# Reading a nanobody interface on a DUF1330 protein

The nanobody in this tutorial covers a mostly helical patch on a DUF1330 domain-containing protein from Pseudomonadota. The patch combines acidic side chains, a few polar amides, small alanines and a phenylalanine.

Target sequence: MAAFFIVTTTVKDSEAYQTYVQSVGPTLVAFGGKALLRGKAVAALAGTMTHQMVGIIEFPDIDELNAWHASEAYQVLIPLRSRAADMTITSYVVPA

Starting nanobody: DVQLVESGGGLVNPGGSLRLSCAASGRTFSTRIMGWFRQAPGKEREFVVAITRYGHTDDAVSLEGRFTISRDNAKNTVYLQINSLRPEDTAVYYCASRSSSYPGPYRDPDGWDYWGQGTLVTVSS

Predicted starting complex, target first:
């Protein structure tokens, strides 16, 4: 595993969010993205919990993750994403 | 330095097809994102299509899948196949290159650091 992003989400519009999730899936697959985990927050064991939902998506490497984000396939979904939810998306690499 | 040279432009009939080539010289072609932009008369340069080093492609949604990019790393060459040509496809077509590590949107020309001189495609009316 070379790279992944973690997304945390607070849903604002459930219908728009379902549409966003269905639309974003193919864009991830196009760049080799695969869902590793999805979850719903239970409690803040330490620190501040910002959002109630979490997803982790892996990619072959950071270059493909960056290419997915740069793609028109994803970029055109950002207005829908913004209407659907508040999201924090952070990319990561596995340290050597 | 990376130099990019397009070829294959010309006059074509509506509904026809055309294949453009982009020969790259210089280092690290195989690790870069390659793409095509076009500029019609009186319009801004617009994103057409890109391909990653792994062969994953992305095209502008407005082009309805009529534009297909491919790459041949052994020949340091990128191709653009244009199908079902329309008069509005008349433009100068530019090959471009960008770092694979840059996360900015493909549609932003400022994210692309190397450009060819362009090849003209004219679709007759």
């Amino acid at each position: 595993m070379a790279a992944f992003f973690i997304v945390t989400t607070t849903v604002k519009d459930s219908e728009a969010y379902q549409t966003y999730v269905q639309s974003v899936g193919p864009t991830l697959v196009a760049f080799g993205g695969k869902a590793l985990l999805r979850g719903k927050a239970v409690a803040a064991l330490a620190g501040t919990m910002t959002h109630q939902m979490v997803g982790i998506i892996e990619f072959p490497d950071i270059d493909e993750l960056n290419a997915w984000h740069a793609s028109e396939a994803y970029q055109v979904l950002i207005p829908l994403r913004s209407r659907a939810a508040d999201m924090t998306i952070t990319s990561y690499v596995v340290p050597a | 330095d990376v130099q990019l040279v397009e070829s294959g432009g010309g006059l074509v009939n509506p509904g026809g097809s055309l294949r453009l080539s982009c020969a790259a010289s210089g280092r690290t072609f195989s690790t870069r994102i390659m793409g095509w932009f076009r500029q019609a008369p009186g319009k801004e340069r617009e994103f057409v299509v890109a391909i990653t080093r792994y062969g994953h492609t992305d095209d502008a949604v407005s082009l309805e899948g009529r534009f297909t990019i491919s790459r041949d790393n052994a020949k340091n060459t990128v191709y653009l196949q244009i199908n079902s040509l329309r008069p509005e496809d008349t433009a100068v077509y530019y090959c471009a290159s960008r770092s694979s590590s840059y996360p900015g949107p493909y549609r932003d020309p400022d994210g692309w650091d190397y450009w060819g001189q362009g090849t003209l495609v004219t679709v007759s009316s």

Residues are numbered sequentially along each chain, with no antibody numbering scheme. All structures and binding outcomes here are computed, not measured. Each design makes substitutions in the baseline, the best nanobody so far.

## p.Tyr54Ser and p.Tyr106Phe

In CDR2, Tyr54 hydrogen-bonds to the target's Asp61 and rests against Asp61 and Glu64. In CDR3, Tyr106 lies on the target's Ala70 and Ser71, with a backbone hydrogen bond to Ala70. Does replacing both tyrosines gain or lose affinity?

Prediction: It gains affinity, and both substitutions enter the baseline.

Ser54 hydrogen-bonds to the target's Glu64 instead. Phe106 keeps the old contacts and adds the target's Ala67. A ring without a hydroxyl may suit these alanines, but this design cannot separate the two effects.

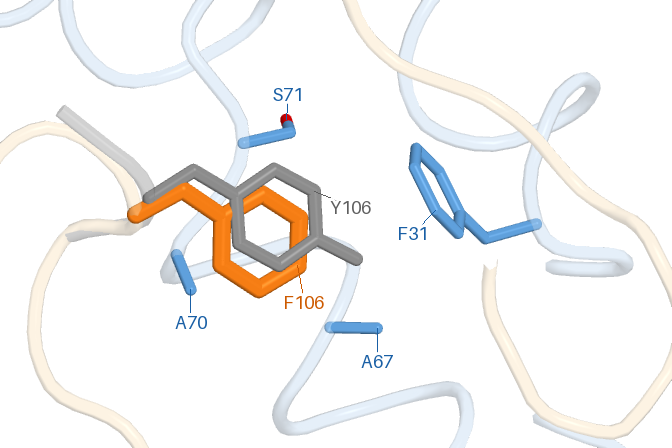
The p.Tyr106Phe substitution beside target Phe31, Ala67, Ala70 and Ser71, with the old side chain gray, the new one orange and the target blue. Dashes in these pictures mark polar contacts in a single prediction; only those that persist from model to model count as bonds in the text.

## p.Ser54Gly and p.Phe106Lys

Ser54 bonds to the target's Glu64, while Phe106 covers its Ala67, Ala70 and Ser71. What do glycine and lysine do to binding?

Prediction: They weaken it greatly, and the baseline stays.

The model cannot place this nanobody reliably, so its contacts are unknown. Putting a charge against the alanines could be costly, as could losing the serine hydroxyl.

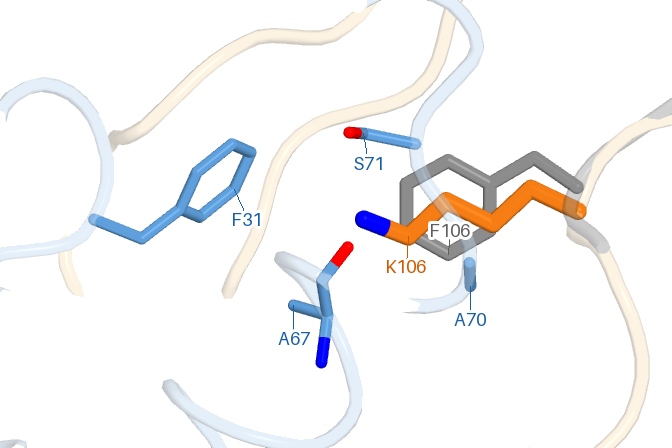
The p.Phe106Lys substitution overlaid on the baseline pose, near target Phe31, Ala67, Ala70 and Ser71.

## p.Arg98Lys, p.Tyr102Leu and p.Phe106Lys

In CDR3, Arg98 grazes the target's Ala70 and Tyr102 its Asn66, while Phe106 sits on the alanine patch. Is this variant an improvement or a regression?

Prediction: A large regression, so none is kept.

Again no dependable pose emerges. Lys106 is the shared suspect, although the other substitutions could disturb the loop's shape.

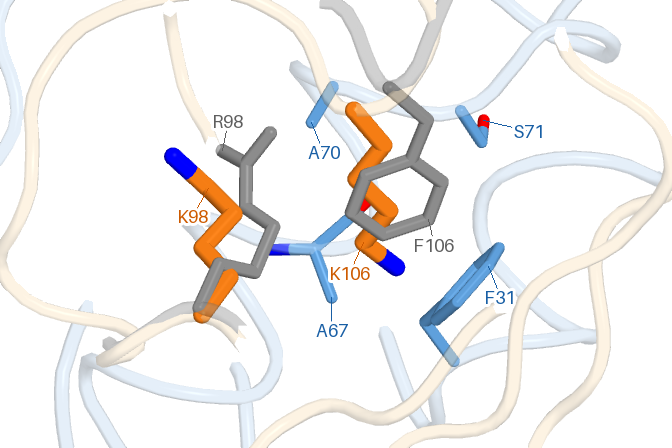
The p.Phe106Lys and p.Arg98Lys substitutions overlaid on the baseline pose, near target Phe31, Ala67, Ala70 and Ser71.

## p.Ser54Tyr

This substitution restores tyrosine where Ser54 hydrogen-bonds to the target's Glu64. Should we consider it a downgrade?

Prediction: No, an upgrade, and it becomes the baseline.

Tyr54 bonds to the target's Asp61 and lies across Pro60, Asp61 and Glu64, probably helping by covering more surface. Binder Pro103 loses its backbone bond to target His69. The baseline now differs from the start only by p.Tyr106Phe, which isolates that substitution as a predicted gain.

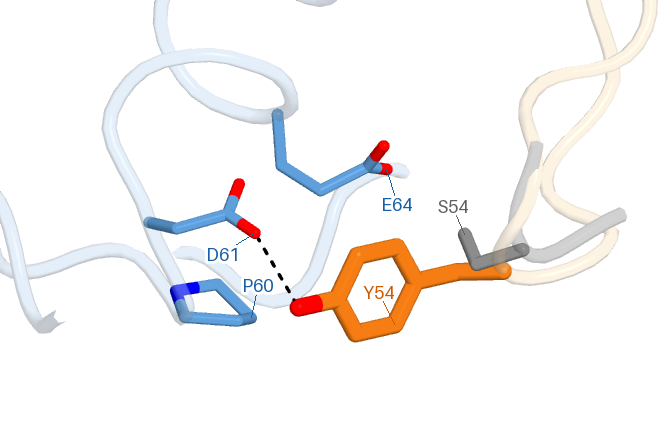
The p.Ser54Tyr substitution beside target Pro60, Asp61 and Glu64.

## p.His56Asn and p.Ser100Arg

His56 in CDR2 touches the target's Ala30 and Phe31 and hydrogen-bonds to Glu64. Ser100 in CDR3 rests on the target's Asp63. This variant and the baseline bind about equally: true or false?

Prediction: True, and the baseline is unchanged.

Asn56 retains the target's Phe31 and Glu64, Arg100 forms a salt bridge with its Asp63, and binder Ile33 meets its Ala67. However, the Ala30 contact goes, as does binder Arg107's bond to target Gln75. Gains and losses may cancel.

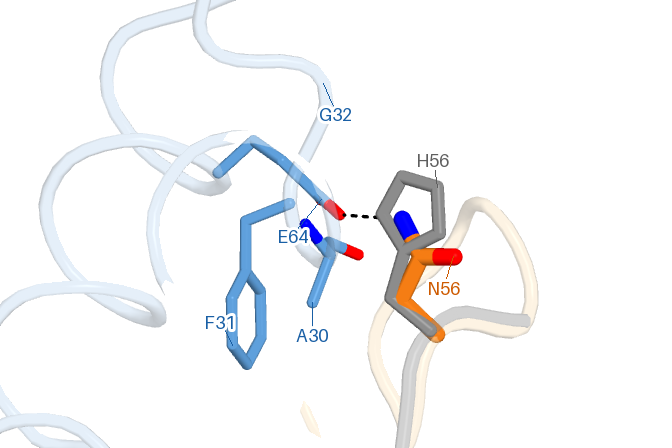
The p.His56Asn substitution beside target Ala30, Phe31, Gly32 and Glu64.

## p.Ser101His, p.Gly104Asp and p.Pro105Phe

Along CDR3, Ser101's backbone bonds to the target's Asn66, Gly104 brushes its Ala70, and Pro105 leans on its Gln75. Does this variant gain or lose affinity?

Prediction: It loses a great deal and is set aside.

His101 keeps the backbone bond, Asp104 remains peripheral, and Phe105 adds the target's His69. Binder Ser100 gains a bond to target Asp63, while Tyr54 loses target Pro60 and Arg107 its bond to target Gln75. These shifts hardly explain so large a drop. Replacing adjacent glycine and proline may strain the loop.

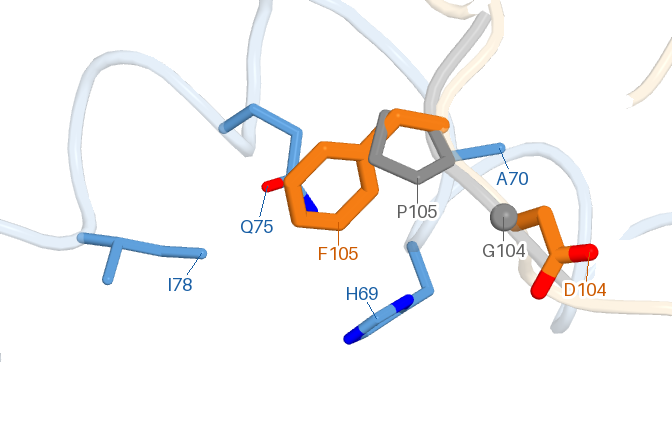
The p.Pro105Phe and p.Gly104Asp substitutions near target His69, Ala70, Gln75 and Ile78.

## p.Asp58Ser

Asp58 in CDR2 sits against the target's Ser71 and Glu72 and hydrogen-bonds to the backbone of Glu72 and Ala73. What does serine do to binding?

Prediction: It weakens binding, so Asp58 stays.

Ser58 keeps only the Ser71 contact and the Glu72 backbone bond. Binder Pro103 regains its bond to target His69, while Tyr54 loses target Pro60. Aspartate probably caps the start of this target helix, where exposed backbone NH groups welcome a carboxylate more than a short hydroxyl.

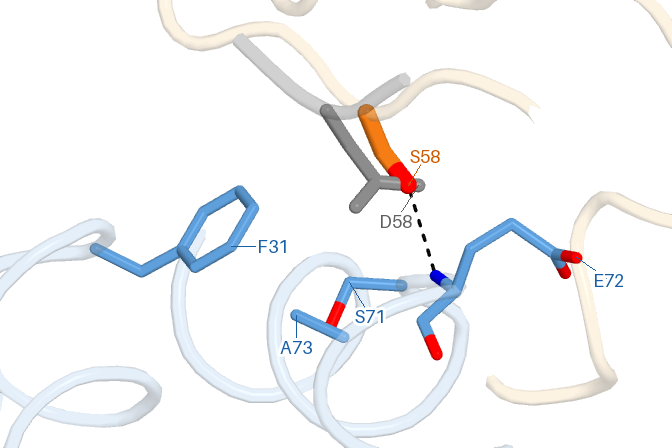
The p.Asp58Ser substitution beside target Phe31, Ser71, Glu72 and Ala73.

## p.Gly104Asp

Gly104 makes only glancing contact with the target's Ala70. Is aspartate alone an improvement or a regression?

Prediction: A regression, and it is not adopted.

Asp104 finds no new partner, and binder Tyr54 loses target Pro60. The contacts explain little, though extra negative charge near an acidic target could be unfavorable in this baseline.

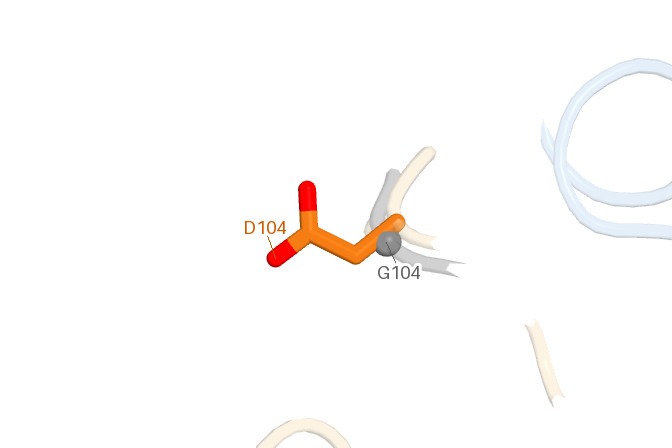
The p.Gly104Asp substitution, with no target residue close enough to draw.

## p.Pro103Phe and p.Phe106Leu

Pro103 lightly touches the target's Asn66, His69 and Ala70, and Phe106 spans its Ala67, Ala70 and Ser71. Is this pair a downgrade?

Prediction: Yes, a large one, and the baseline stands.

Phe103 rests on the target's Asn66. Leu106 keeps the backbone bond and the Ala70 and Ser71 contacts but misses Ala67, and binder Arg107 loses its bond to target Gln75. Reduced coverage, lost proline rigidity or both may be responsible.

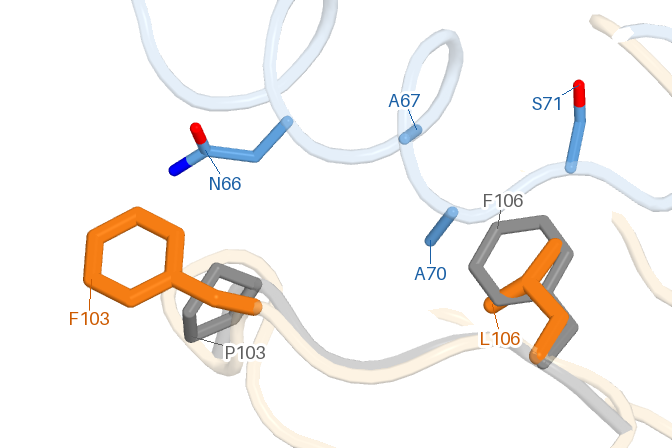
The p.Phe106Leu and p.Pro103Phe substitutions near target Asn66, Ala67, Ala70 and Ser71.

## p.Tyr54His, p.His56Ala and p.Phe106Met

Tyr54 covers the target's Pro60, Asp61 and Glu64; His56 its Ala30, Phe31 and Glu64; and Phe106 its Ala67, Ala70 and Ser71. This variant matches the baseline in binding: true or false?

Prediction: True, approximately, so the baseline remains.

His54 preserves the Asp61 bond and Glu64 contact, while Ala56 touches only Phe31. Met106 keeps the backbone bond and both target alanines. Binder Arg107's bond to target Gln75 disappears. A polar ring at 54 and nonpolar coverage at 106 seem to preserve enough, even without a hydrogen bond from 56.

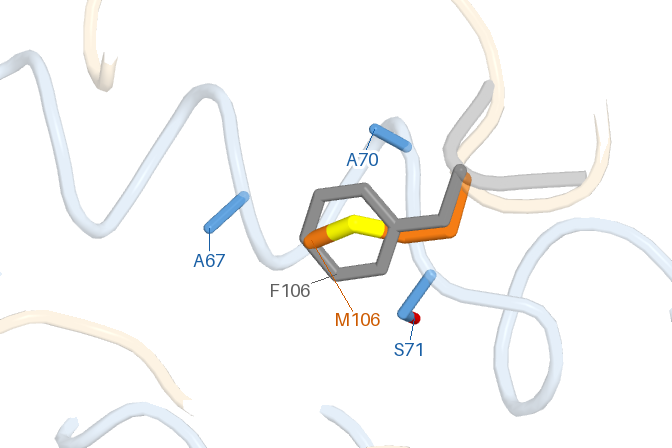
The p.Phe106Met substitution beside target Ala67, Ala70 and Ser71.

## p.Arg53Trp, p.Pro105Thr and p.Phe106Lys

Arg53 in CDR2 forms a salt bridge with the target's Asp61, Pro105 meets its Gln75, and Phe106 covers its alanine patch. Does this variant gain or lose affinity?

Prediction: It loses heavily and is discarded.

No convincing complex is modelled. Lys106 is again present, but removing a favorable charge and a proline could also contribute.

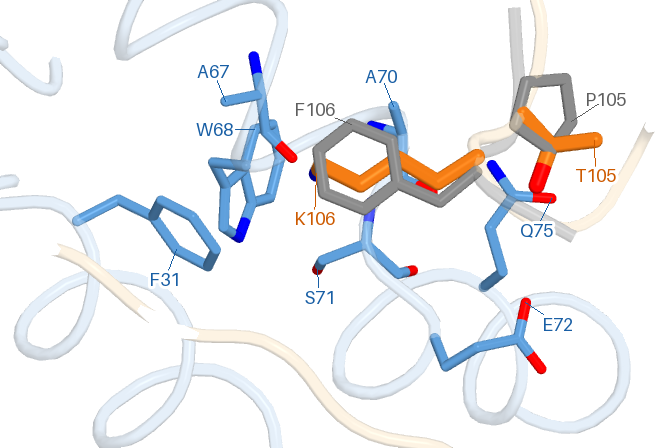
The p.Phe106Lys and p.Pro105Thr substitutions overlaid on the baseline pose, near target residues including Ala67, Ala70, Ser71 and Gln75.

## p.Thr57Phe

Thr57 in CDR2 just brushes the target's Phe31. What does phenylalanine do to binding?

Prediction: Nothing notable; binding holds steady and Thr57 is retained.

Phe57 is equally remote, suggesting that its ring points away from the interface.

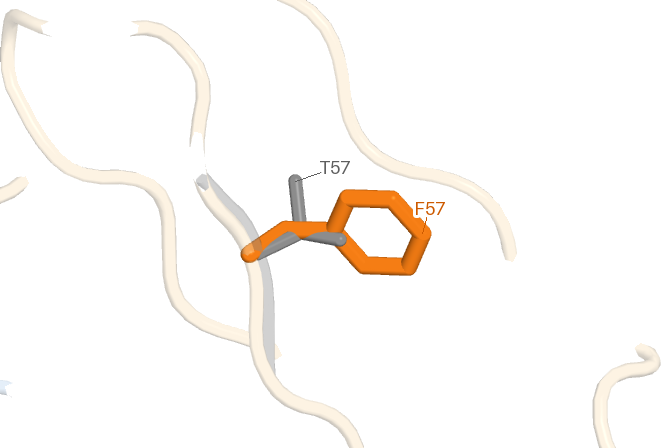
The p.Thr57Phe substitution, with no target residue near enough to show.

## p.Ile33Leu, p.Asp58Gly and p.Pro105Gly

Ile33 in CDR1 grazes the target's Ala67, Asp58 bonds to the backbone of its Glu72 and Ala73, and Pro105 touches its Gln75. Is this an improvement or a regression?

Prediction: A severe regression, leaving the baseline in place.

The pose is too uncertain to read. Glycine cannot provide the carboxylate cap at 58 and may loosen CDR3 at 105, though no single substitution can be blamed.

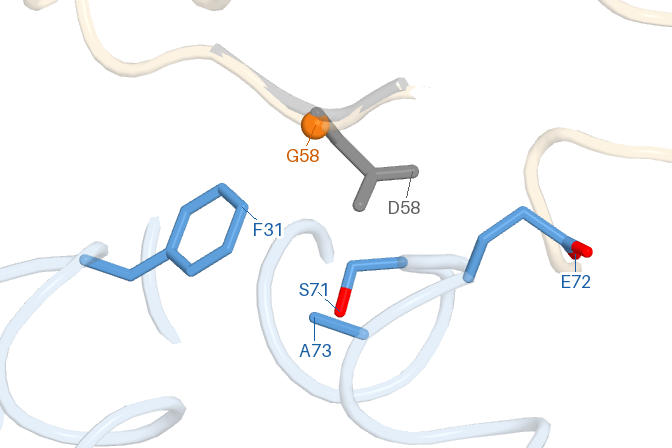
The p.Asp58Gly substitution overlaid on the baseline pose, near target Phe31, Ser71, Glu72 and Ala73.

## p.Pro103Tyr and p.Arg107Val

Pro103 skims the target's Asn66, His69 and Ala70. Arg107 in CDR3 forms a salt bridge with the target's Glu72 and bonds to its Gln75. Should this variant count as a downgrade?

Prediction: Yes, a downgrade, and neither is kept.

Tyr103 rests on target Asn66 and bonds through its backbone to His69, and binder Ser100 bonds to target Asp63. Val107 still touches target Glu72 but makes no polar interactions, and framework Phe47 loses contact with that glutamate. The weaker hold on Glu72 plausibly outweighs the gains.

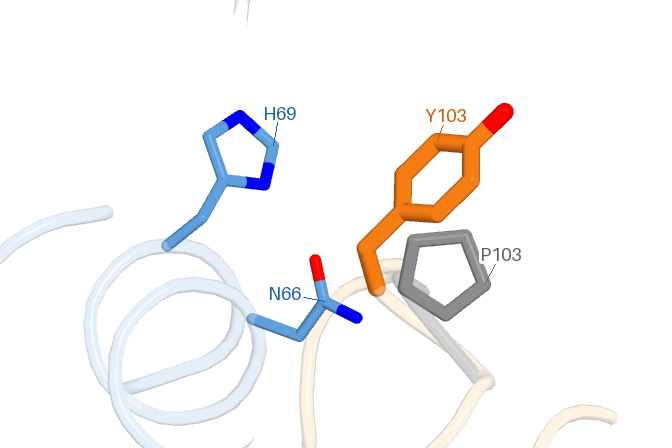
The p.Pro103Tyr substitution beside target Asn66 and His69.

## p.His56Val and p.Asp58Tyr

His56 meets the target's Ala30, Phe31 and Glu64, while Asp58 caps the helix at its Glu72 and Ala73. This variant and the baseline bind about equally: true or false?

Prediction: False; it binds far worse and is dropped.

The model settles on no reliable pose. Since a design with Ala56 holds up, the likelier cause is bulky tyrosine displacing the cap, although valine may contribute.

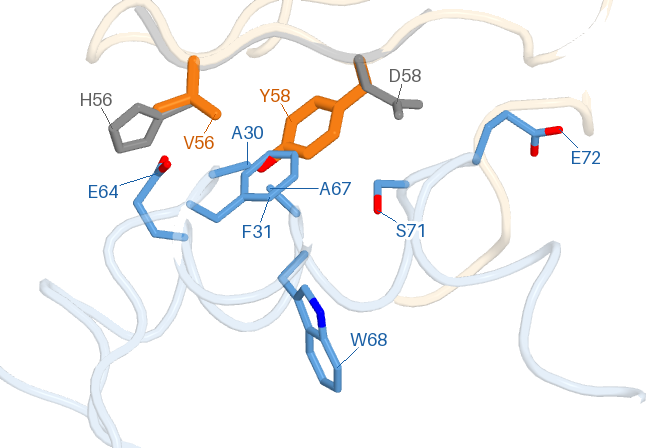
The p.Asp58Tyr and p.His56Val substitutions overlaid on the baseline pose, near target residues including Phe31, Glu64, Ser71 and Glu72.

## p.His56Arg, p.Ser101Ala and p.Gly104Asp

His56 touches the target's Ala30 and Phe31 and bonds to Glu64. Ser101's backbone bonds to the target's Asn66, and Gly104 brushes its Ala70. Does this variant gain or lose affinity?

Prediction: It gains affinity, and all three enter the baseline.

Arg56 lies along the target's Ala30, Phe31 and Glu64, bonding to the Ala30 backbone and forming a salt bridge with Glu64. Binder Thr52 gives up its packing there and its Glu64 bond. Ala101 keeps the backbone bond, and Asp104 stays peripheral. Binder Ser100 gains bonds to target Asp63 and Asn66, and Pro103 to target His69.

Arginine's reach and charge offer a plausible explanation, especially as p.Gly104Asp alone is unfavorable, but its effect is not isolated.

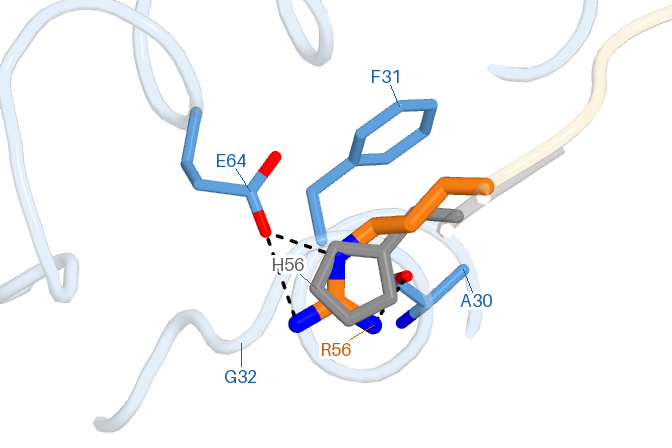
The p.His56Arg substitution beside target Ala30, Phe31, Gly32 and Glu64.

## p.Thr52Met, p.Pro103Ile and p.Asp104Leu

Thr52 in CDR2 now only grazes the target's Phe31 and Ala67. Pro103 rests on the target's Asn66 and His69, with a backbone bond to His69, and Asp104 brushes its Ala70. What do these substitutions do to binding?

Prediction: They weaken it, and the baseline holds.

Met52 settles against the target's Phe31 and Ala67, Ile103 retains only its Asn66, and Leu104 remains marginal. Binder Tyr54 loses target Asp61 and Glu64. The added nonpolar contact apparently fails to repay these losses.

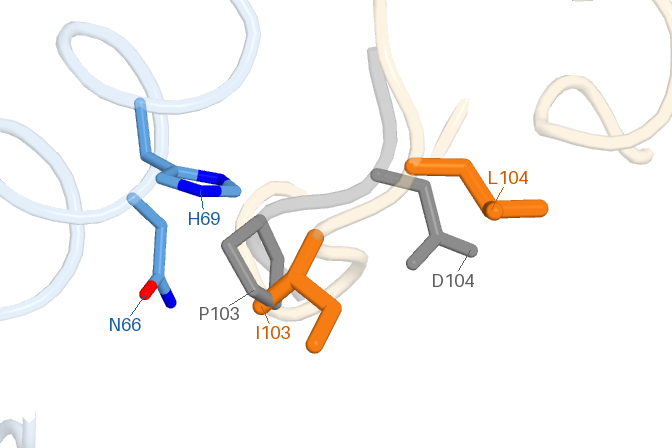
The p.Pro103Ile and p.Asp104Leu substitutions near target Asn66 and His69.

## The resulting nanobody

The best design carries p.His56Arg, p.Ser101Ala, p.Gly104Asp and p.Tyr106Phe. It has a confidently modelled interface and is predicted to bind far better than the start.

Final nanobody: DVQLVESGGGLVNPGGSLRLSCAASGRTFSTRIMGWFRQAPGKEREFVVAITRYGRTDDAVSLEGRFTISRDNAKNTVYLQINSLRPEDTAVYYCASRSSAYPDPFRDPDGWDYWGQGTLVTVSS

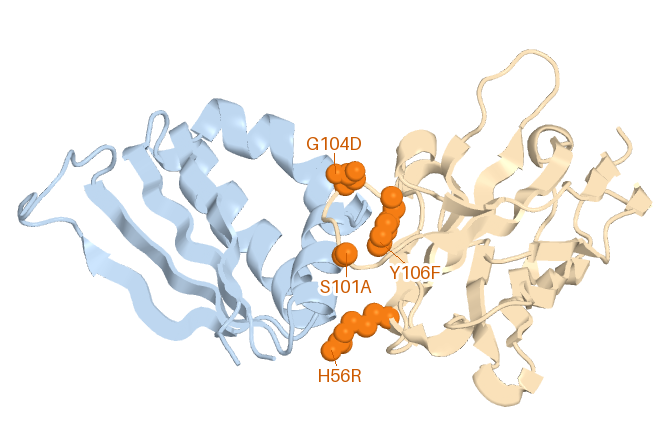
The final complex, with the target pale blue, the binder pale orange and side chains that differ from the start as orange spheres.

## What this target wants

The predictions favor nonpolar coverage of the target's Ala67 and Ala70 from binder position 106. Phenylalanine beats tyrosine, and methionine is tolerated in one combination. They also favor aspartate at binder 58 to cap the target helix, and tyrosine over serine at 54 beside target Asp61 and Glu64.

Positive charges meet the target's acids in the best design: binder Arg53 pairs with Asp63, Arg56 with Glu64, and Arg107 with Glu72, which framework Phe47 also touches. Position 56 appears flexible in its demands, and an arginine added at 100 brings no net gain in the combination tried.

CDR3 backbone bonds to the target's Asn66, His69 and Ala70 complete the interface. The predictions favor keeping binder Pro103 and Pro105 and avoiding lysine at 106, although those positions suffer only in designs with several substitutions. They also discourage replacing Asp58, and give no reason to add bulk at 57 or to regard Asp104 as helpful by itself.